The target was a four helix bundle protein from the Patescibacteria group.

Target sequence: MGGYQNLLVYQLAITIFDLTVIFCNQNIDKKSRTHDQMVQAGRSGKQNIAEGSLEKSLKSYIKLIGVSRGSFGELLEDYKDYLRQNNLSLWSKEDPKVNHIRSIRESSNLPNWANSPNSPYAQYLDKPENFANLLVVLLYKENYLLDQLNRSLEDKFVKEGGYTENLFKKRLEQRRI

Starting binder sequence: DDDDDDDDYDDMKAIFMEFLEKYENGELTAEEFEAEVREAFADDPNPDDVELFLDIFQIIRAH

The predicted pose of the binder on its target:
């Protein structure tokens, strides 16, 4: 049954949440509402994927993935705001650092691996510009994956609804009414 | 904005749904399904696409 822990979207969500806690502790005033709001958005994004996996129906799963997507959408804007408000640069899609981050395969079988000294993310954590851009890239990746996940699940759910409806119509026609 | 992402994804989704239908009809085991999906998308430049489709399969099987 080892369900949602193996999903790519969940493993990346753990990385985003763990790194957001570290980012906020290093770079955001602990007394600021922004600190709590960013940490909570990361937590909510991760938790709704886990809760969605425990639901009995596909419709409920789609709904909770949508809530997760919303939380990570808010968090993405928080990192972009941080960069803008601190006169830091948002990296372009063509930046070699962006390409490097996009190529990293999640390996979250190890506890706290994203923060380990040997993590492929480690080189980005010291400077606030690099750290915020790391999270921007990871959040674009997560948001893409969640969007495609929900598209595919919604299409499956619609096809099942149509199948059931057709069976019902077939039975009515056979009864000559 | 109209950069063909929808067309590429739709093509891959159609192939995935064809294999999913075979799995649901009993023509493929879960292991055979995974092997077929990995083979069909082996040349995809983005390895996350394959893993995403396998996530979708896992979710559908669980529900």
């Amino acid at each position: 049954m080892g369900g949602y822990q193996n999903l790519l979207v969940y493993q990346l969500a753990i990385t985003i949440f763990d790194l957001t806690v570290i980012f906020c502790n290093q770079n955001i005033d602990k007394k600021s509402r922004t600190h709590d709001q960013m940490v909570q958005a990361g937590r909510s994004g991760k938790q709704n994927i886990a809760e969605g996996s425990l639901e009995k129906s596909l419709k409920s799963y789609i709904k909770l993935i949508g809530v997760s997507r919303g939380s990570f959408g808010e968090l993405l804007e928080d990192y972009k705001d941080y960069l803008r408000q601190n006169n830091l640069s948002l990296w372009s899609k063509e930046d070699p650092k962006v390409n490097h981050i996009r190529s990293i395969r999640e390996s979250s079988n190890l506890p706290n691996w994203a923060n380990s000294p040997n993590s492929p993310y480690a080189q980005y954590l010291d400077k606030p510009e690099n750290f915020a851009n790391l999270l921007v890239v990871l959040l674009y990746k997560e948001n893409y994956l969640l969007d495609q996940l929900n598209r595919s699940l919604e299409d499956k759910f619609v096809k099942e609804g149509g199948y059931t409806e057709n069976l019902f119509k077939k039975r009515l026609e056979q009864r000559r009414i | 904005d109209d950069d063909d992402d929808d067309d590429d994804y739709d093509d891959m989704k159609a192939i995935f749904m064809e294999f999913l239908e075979k799995y649901e009809n009993g023509e493929l085991t879960a292991e055979e399904f995974e092997a077929e999906v990995r083979e069909a998308f082996a040349d995809d430049p983005n390895p996350d696409d394959v893993e995403l489709f396998l996530d979708i399969f896992q979710i559908i099987r669980a529900h």

All structures and binding effects were computed, and none was measured.

The first candidate changed the binder's Asp49 to Met and Ile60 to Phe. Asp49 had only grazed the target's Tyr144, while Ile60 lay against its Lys156. When it came to this pair, predicted binding got better, and both were kept. Met49 now packed on Tyr144 and Phe60 on Lys156. Larger nonpolar side chains probably covered these partners better, though neither substitution was tried alone.

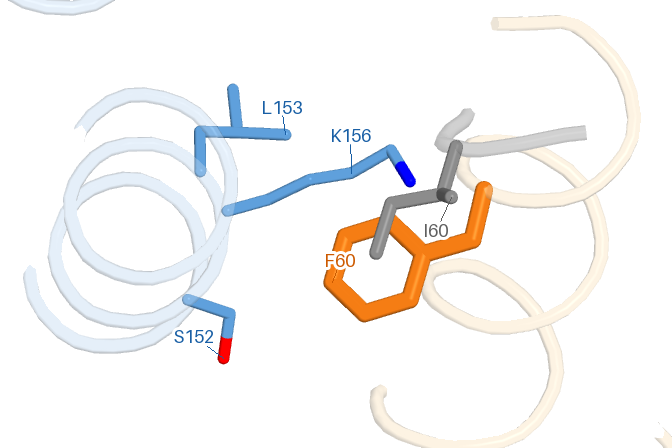
Ile60 to Phe beside the target's Ser152, Leu153 and Lys156, with the old side chain gray, the new one orange and target residues blue. These views use one predicted model apiece and draw its polar contacts as dashes; some don't hold up in repeat predictions, and the text doesn't count them.

Next came Asp55 to Glu, Ile56 to Val and Phe60 to Met, at positions touching the target's Leu7 and Leu8, Ser152, and Lys156, respectively. In this variant, predicted recognition was poorer than in the running best. The binder shifted, yet those contacts survived and Met60 also reached the target's Leu58 and Leu153, so the contacts did not explain the decline.

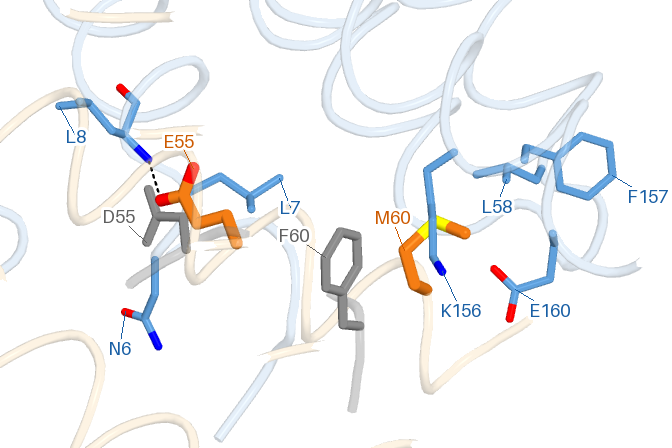
Phe60 to Met and Asp55 to Glu, with target residues including Leu7, Leu8, Leu58 and Lys156.

Another candidate combined Asp5 to Gly, Tyr9 to Val and Ile59 to Met. On the target, Asp5 had touched Tyr144; Tyr9, Gln148, Arg151 and Ser152; and Ile59, Leu7 and Tyr61. The computed verdict was that these substitutions greatly weakened binding. No reliable bound arrangement emerged, leaving the cause unresolved.

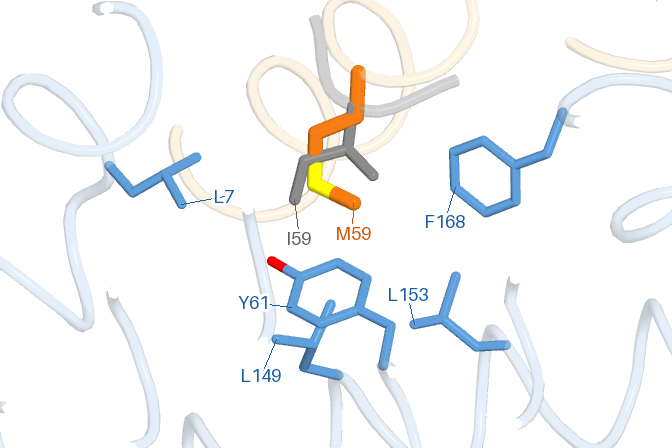
Ile59 to Met among the target's Leu7, Tyr61, Leu149 and Leu153.

Then came Asp6 to Arg, Met17 to Gln and His63 to Arg. Asp6 had formed a salt bridge with the target's Arg151, Met17 had no lasting partner, and His63 met the target's Tyr61 and Glu55 backbone. With these, predicted binding got better, and all were carried forward. Arg6 made no stable contact, but Arg63 hydrogen-bonded to the backbones of the target's Glu55 and Lys56. The binder repositioned, bringing its Lys13, Phe16 and Gln17 against the target's Phe157. Both the backbone bonding and this new packing plausibly helped.

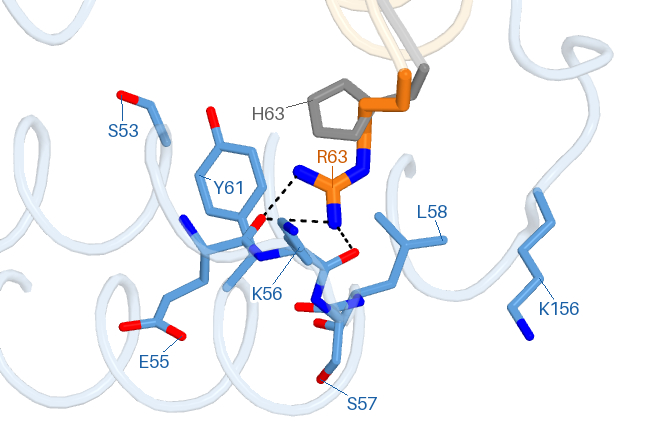
His63 to Arg near the target's Glu55, Lys56, Leu58 and Tyr61.

The following candidate carried Leu20 to Lys, Pro47 to Gly and Phe60 to Tyr. Leu20 had rested on the target's Phe157 and Val158, Pro47 on its Arg105, and Phe60 among its Leu58, Leu153, Lys156, Val158 and Glu160. Predicted recognition was far poorer than in the running best. Lys20 lost touch, Gly47 merely brushed Arg105, and Tyr60 retained only Lys156. Added polarity may have disrupted a largely hydrophobic cluster.

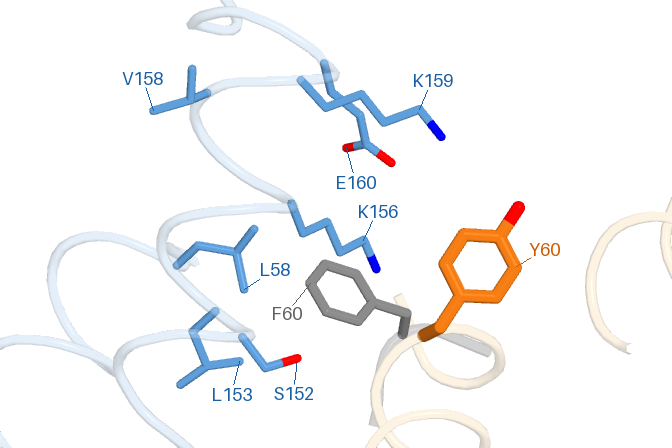
Phe60 to Tyr, with target residues including Leu58, Leu153, Lys156 and Val158.

Tyr9 to Trp was tried alone. The tyrosine had packed on the target's Arg151 and hydrogen-bonded to its Ser152 and Asp155. The expectation from the modelling was that this weakened binding. Trp9 bonded to the target's Gln148 instead, and the binder's Lys13 and Phe16 left the target's Phe157. In this setting, the tyrosine's hydroxyl may have held the helix in place.

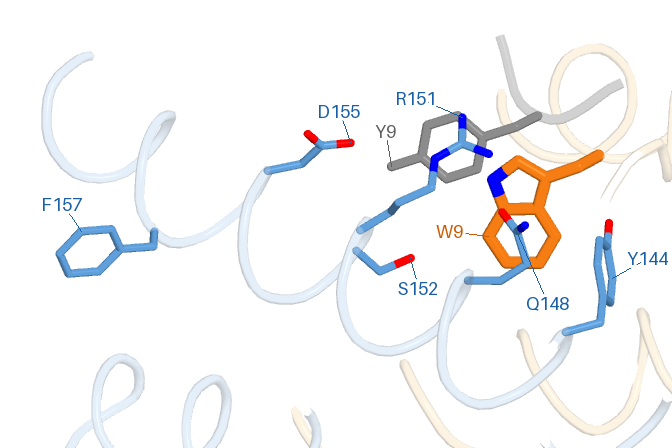
Tyr9 to Trp near the target's Gln148, Arg151, Ser152 and Asp155.

Tyr9 to Phe was then paired with Arg63 to His, changing the residues that bonded to the target's Ser152 and Asp155 and to its Glu55 and Lys56 backbones. Here, predicted binding got worse. Phe9 settled on the target's Gln148, while His63 packed more widely but kept only the Glu55 bond. Lost hydrogen bonds at either position could have been responsible.

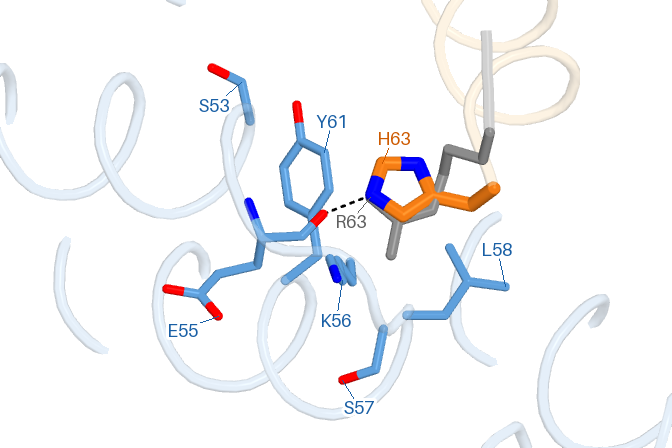
Arg63 to His beside the target's Glu55, Lys56, Ser57, Leu58 and Tyr61.

Tyr9 to Phe by itself removed just the hydroxyl from the residue bonded to the target's Ser152 and Asp155. In this variant, modelled recognition was poorer than in the running best. The ring again moved to the target's Gln148, and packing around its Phe157 loosened. That supported an anchoring role for the hydroxyl and showed that the previous decline need not have involved His63.

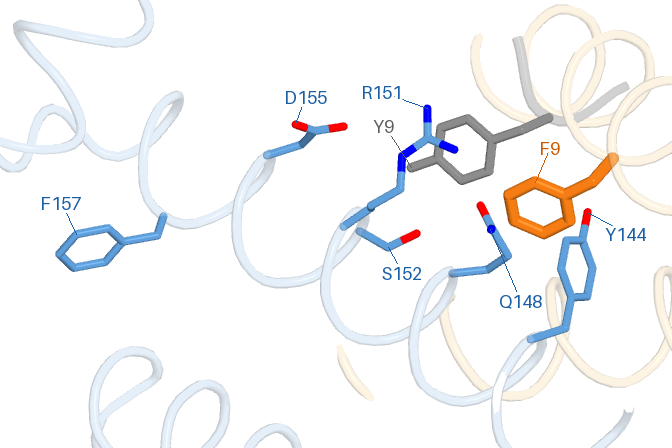
Tyr9 to Phe near the target's Gln148, Ser152, Asp155 and Phe157.

Next were Lys13 to Gln, Phe60 to Ile and Arg63 to Leu. On the target, Lys13 had formed a salt bridge with Asp155 and touched Phe157, Phe60 sat between Leu58 and Leu153, and Arg63 bonded to backbone. The prediction was that these greatly weakened binding. Gln13 bonded to the target's Ser152, Ile60 touched only its Lys156, and Leu63 packed without hydrogen bonds. Several anchors had apparently gone at once.

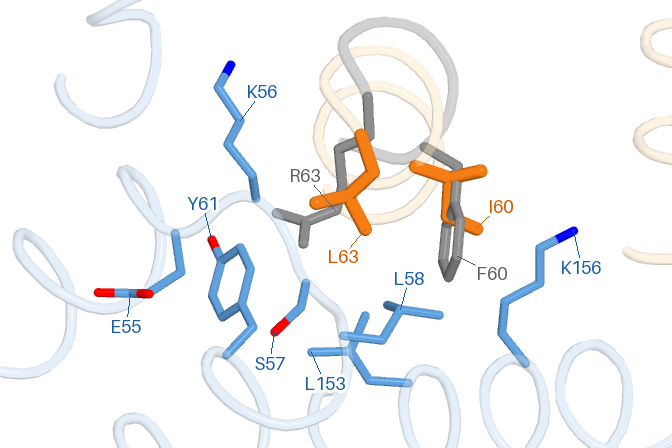
Arg63 to Leu and Phe60 to Ile, with target residues including Glu55, Lys56, Leu58 and Lys156.

Phe53 to Met and Phe60 to His replaced rings lying on the target's Phe157 and around its Leu153. When it came to this pair, predicted binding got much worse. The binder moved, and neither new residue held a contact. Flexible methionine and polar histidine were probably poor stand-ins for hydrophobic rings.

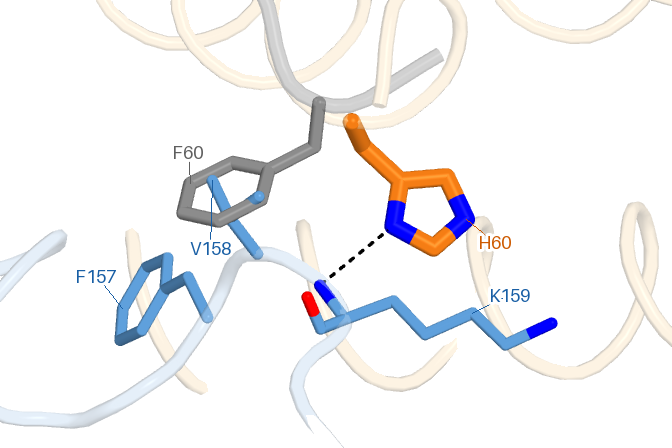
Phe60 to His by the target's Phe157, Val158 and Lys159, with the old binder overlaid on the new pose.

Another candidate made Tyr9 to Gln, Asp48 to Gln and Phe53 to Leu. On the target, Tyr9 had bonded to Ser152 and Asp155, Asp48 formed salt bridges with Arg105 and Lys141, and Phe53 touched Phe157. Computed recognition fell far below that of the running best. The binder found no dependable placement, and the loss of the charge or of either ring could have contributed.

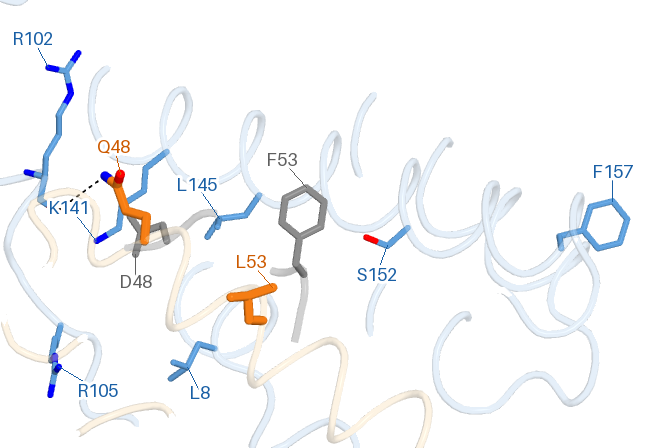
Asp48 to Gln and Phe53 to Leu, with target residues including Arg105, Lys141 and Phe157.

Leu20 to Met came with Phe60 to Tyr, both at positions packed around the target's Val158. The modelling suggested that these greatly weakened binding. Met20 made no lasting contact, and Tyr60 again kept only the target's Lys156. Tyr60 had now appeared in two large declines, hinting that its hydroxyl fitted badly, although position 20 changed both times.

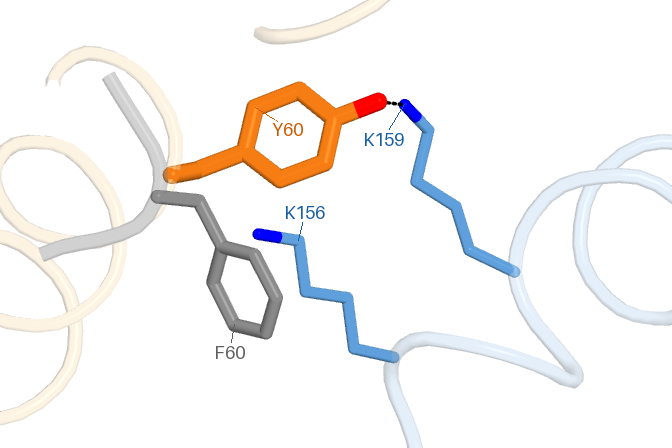
Phe60 to Tyr by the target's Lys156 and Lys159, with the old binder overlaid on the new pose.

Ile56 to Met altered a residue nestled among the target's Leu149, Ser152, Leu153 and Phe157. With this substitution, predicted binding got much worse. Met56 kept the same partners, but the binder shifted and lost contacts elsewhere, including with the target's Val158 and Arg105. Since valine had also featured in a decline, the site may have needed isoleucine's particular size and branching.

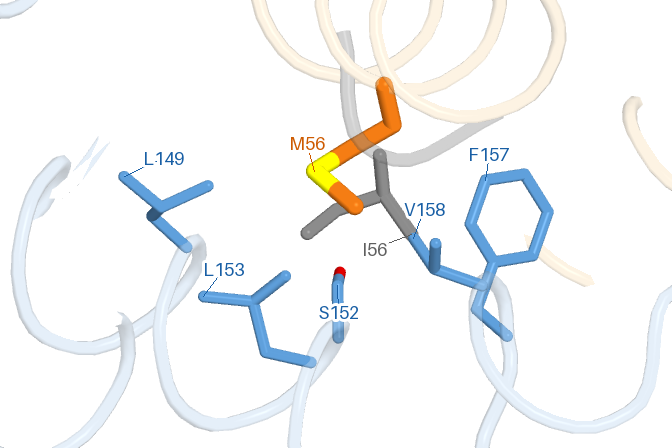
Ile56 to Met among the target's Leu149, Ser152, Leu153 and Phe157.

Asp2 to Tyr changed a residue near the binder's N-terminus that had no regular partner. In this variant, predicted recognition improved over the running best, and Tyr2 stayed. It hydrogen-bonded to the backbone of the target's Trp91 and packed on its Lys93, Val98, Val136, Val137 and Tyr140. A ring with a polar tip seemed to turn an idle tail into an extra anchor.

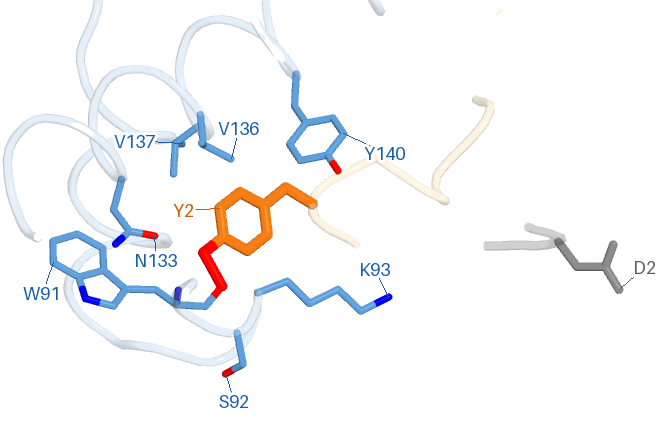
Asp2 to Tyr near the target's Trp91, Lys93, Val136, Val137 and Tyr140, with the old binder overlaid on the new pose.

Ile59 to Lys changed the residue resting on the target's Leu7 and Tyr61. The computed expectation was that it greatly weakened binding. No trustworthy complex emerged, probably because a long, charged side chain suited this nonpolar spot poorly. The earlier candidate containing Met59 had fared similarly, so shape may have mattered too.

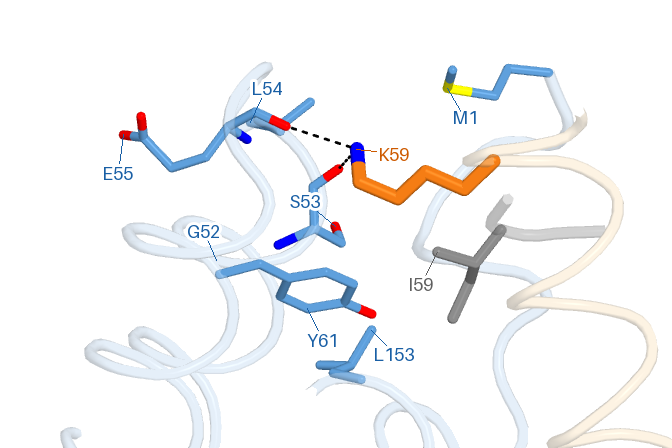
Ile59 to Lys near the target's Glu55, Tyr61 and Leu153.

Then came Tyr9 to Trp, Lys13 to Tyr and Met49 to Asn. On the target, Tyr9 had bonded to Ser152 and Asp155, Lys13 met Asp155 and Phe157, and Met49 now touched Gln148. For this combination, predicted binding got better, and all were retained. In a shifted pose, Trp9 lay on Gln148, Tyr13 packed on Ser152 and bonded to Asp155, and Asn49 bonded to the target's Tyr144. Trp9 alone had been unfavorable on an earlier background, so Tyr13 may have taken over the old tyrosine's role.

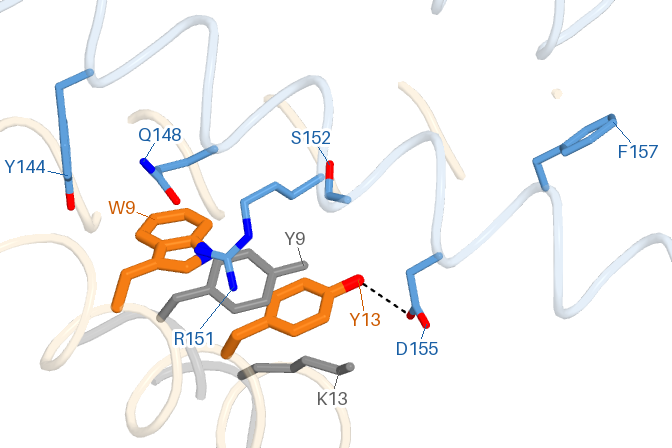
Tyr9 to Trp and Lys13 to Tyr near the target's Gln148, Ser152 and Asp155.

Asp7 to Lys and Asp43 to Asn changed residues with no persistent contact. Modelled recognition improved over the running best, and both were adopted. Neither new residue engaged the target, although the binder's Tyr2 gained packing on the target's Tyr144. Reduced negative charge might have helped, but the contacts offered no clear explanation.

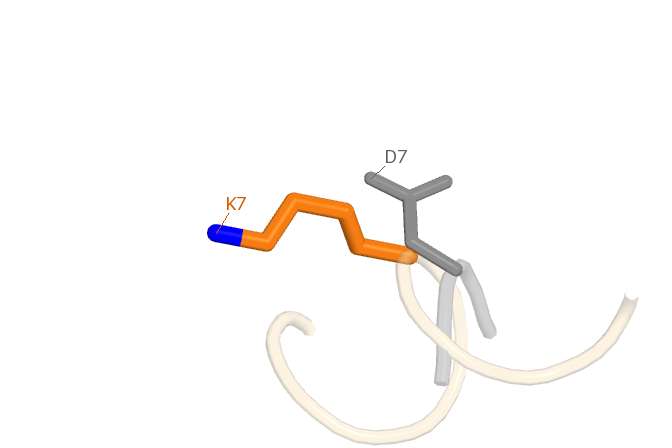
Asp7 to Lys, with no target residue close enough to be drawn.

The next candidate carried Tyr2 to Leu, Asp48 to Trp and Phe60 to Trp. On the target, Tyr2 now lay against Arg102, Tyr140, Lys141 and Tyr144, Asp48 formed a salt bridge with Lys141, and Phe60 touched Ser152 and Lys156. The prediction was that these weakened binding. Leu2 lost Lys141, Trp60 lost Ser152, and Trp48 traded the salt bridge for packing and a bond to Arg102's backbone. The added bulk apparently did not repay those losses.

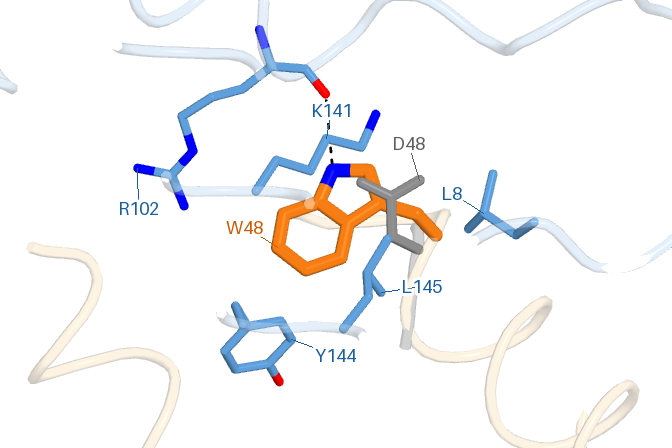
Asp48 to Trp among the target's Leu8, Arg102, Lys141, Tyr144 and Leu145.

The best design overall was therefore the one completed by Asp7 to Lys and Asp43 to Asn. It was predicted to bind far better than the start, with a confidently modelled interface.

Final binder sequence: DYDDDRKDWDDMYAIFQEFLEKYENGELTAEEFEAEVREAFANDPNPDNVELFLDIFQIFRAR

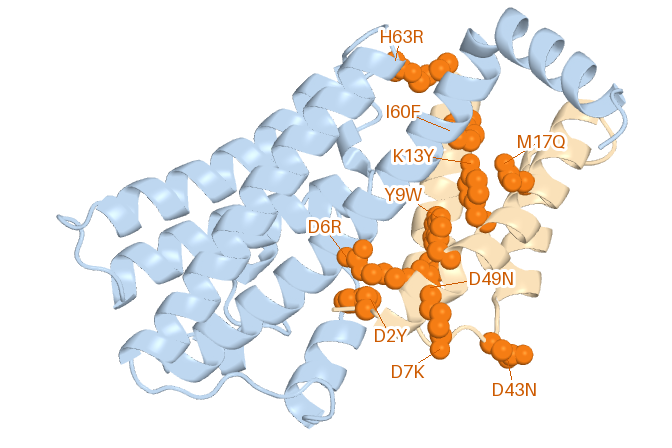
The final complex, with the target pale blue, the binder pale orange and side chains differing from the start as orange spheres.

So what did this target want? The predictions favored branched hydrophobic residues at the core: the binder's Ile56 against the target's Ser152, and Ile59 against its Leu7 and Tyr61, with the untested Leu52 on its Leu145 and Gln148. They favored aromatic rings around that core: Tyr2 by the target's Tyr140, Phe60 by its Lys156, and a tyrosine able to bond to its Asp155, either Tyr9 or Tyr13 accompanied by Trp9 on the target's Gln148.

The preferred polar contacts joined the binder's Asp48 to the target's Lys141, Asn49 to its Tyr144, and Arg63 to its Glu55 and Lys56 backbones, though none was tested in isolation. The predictions argued most directly against methionine at binder position 56, lysine at 59, and removing the Tyr9 hydroxyl without a replacement. Every candidate that gave up Phe60 also fared worse, though always with other substitutions alongside.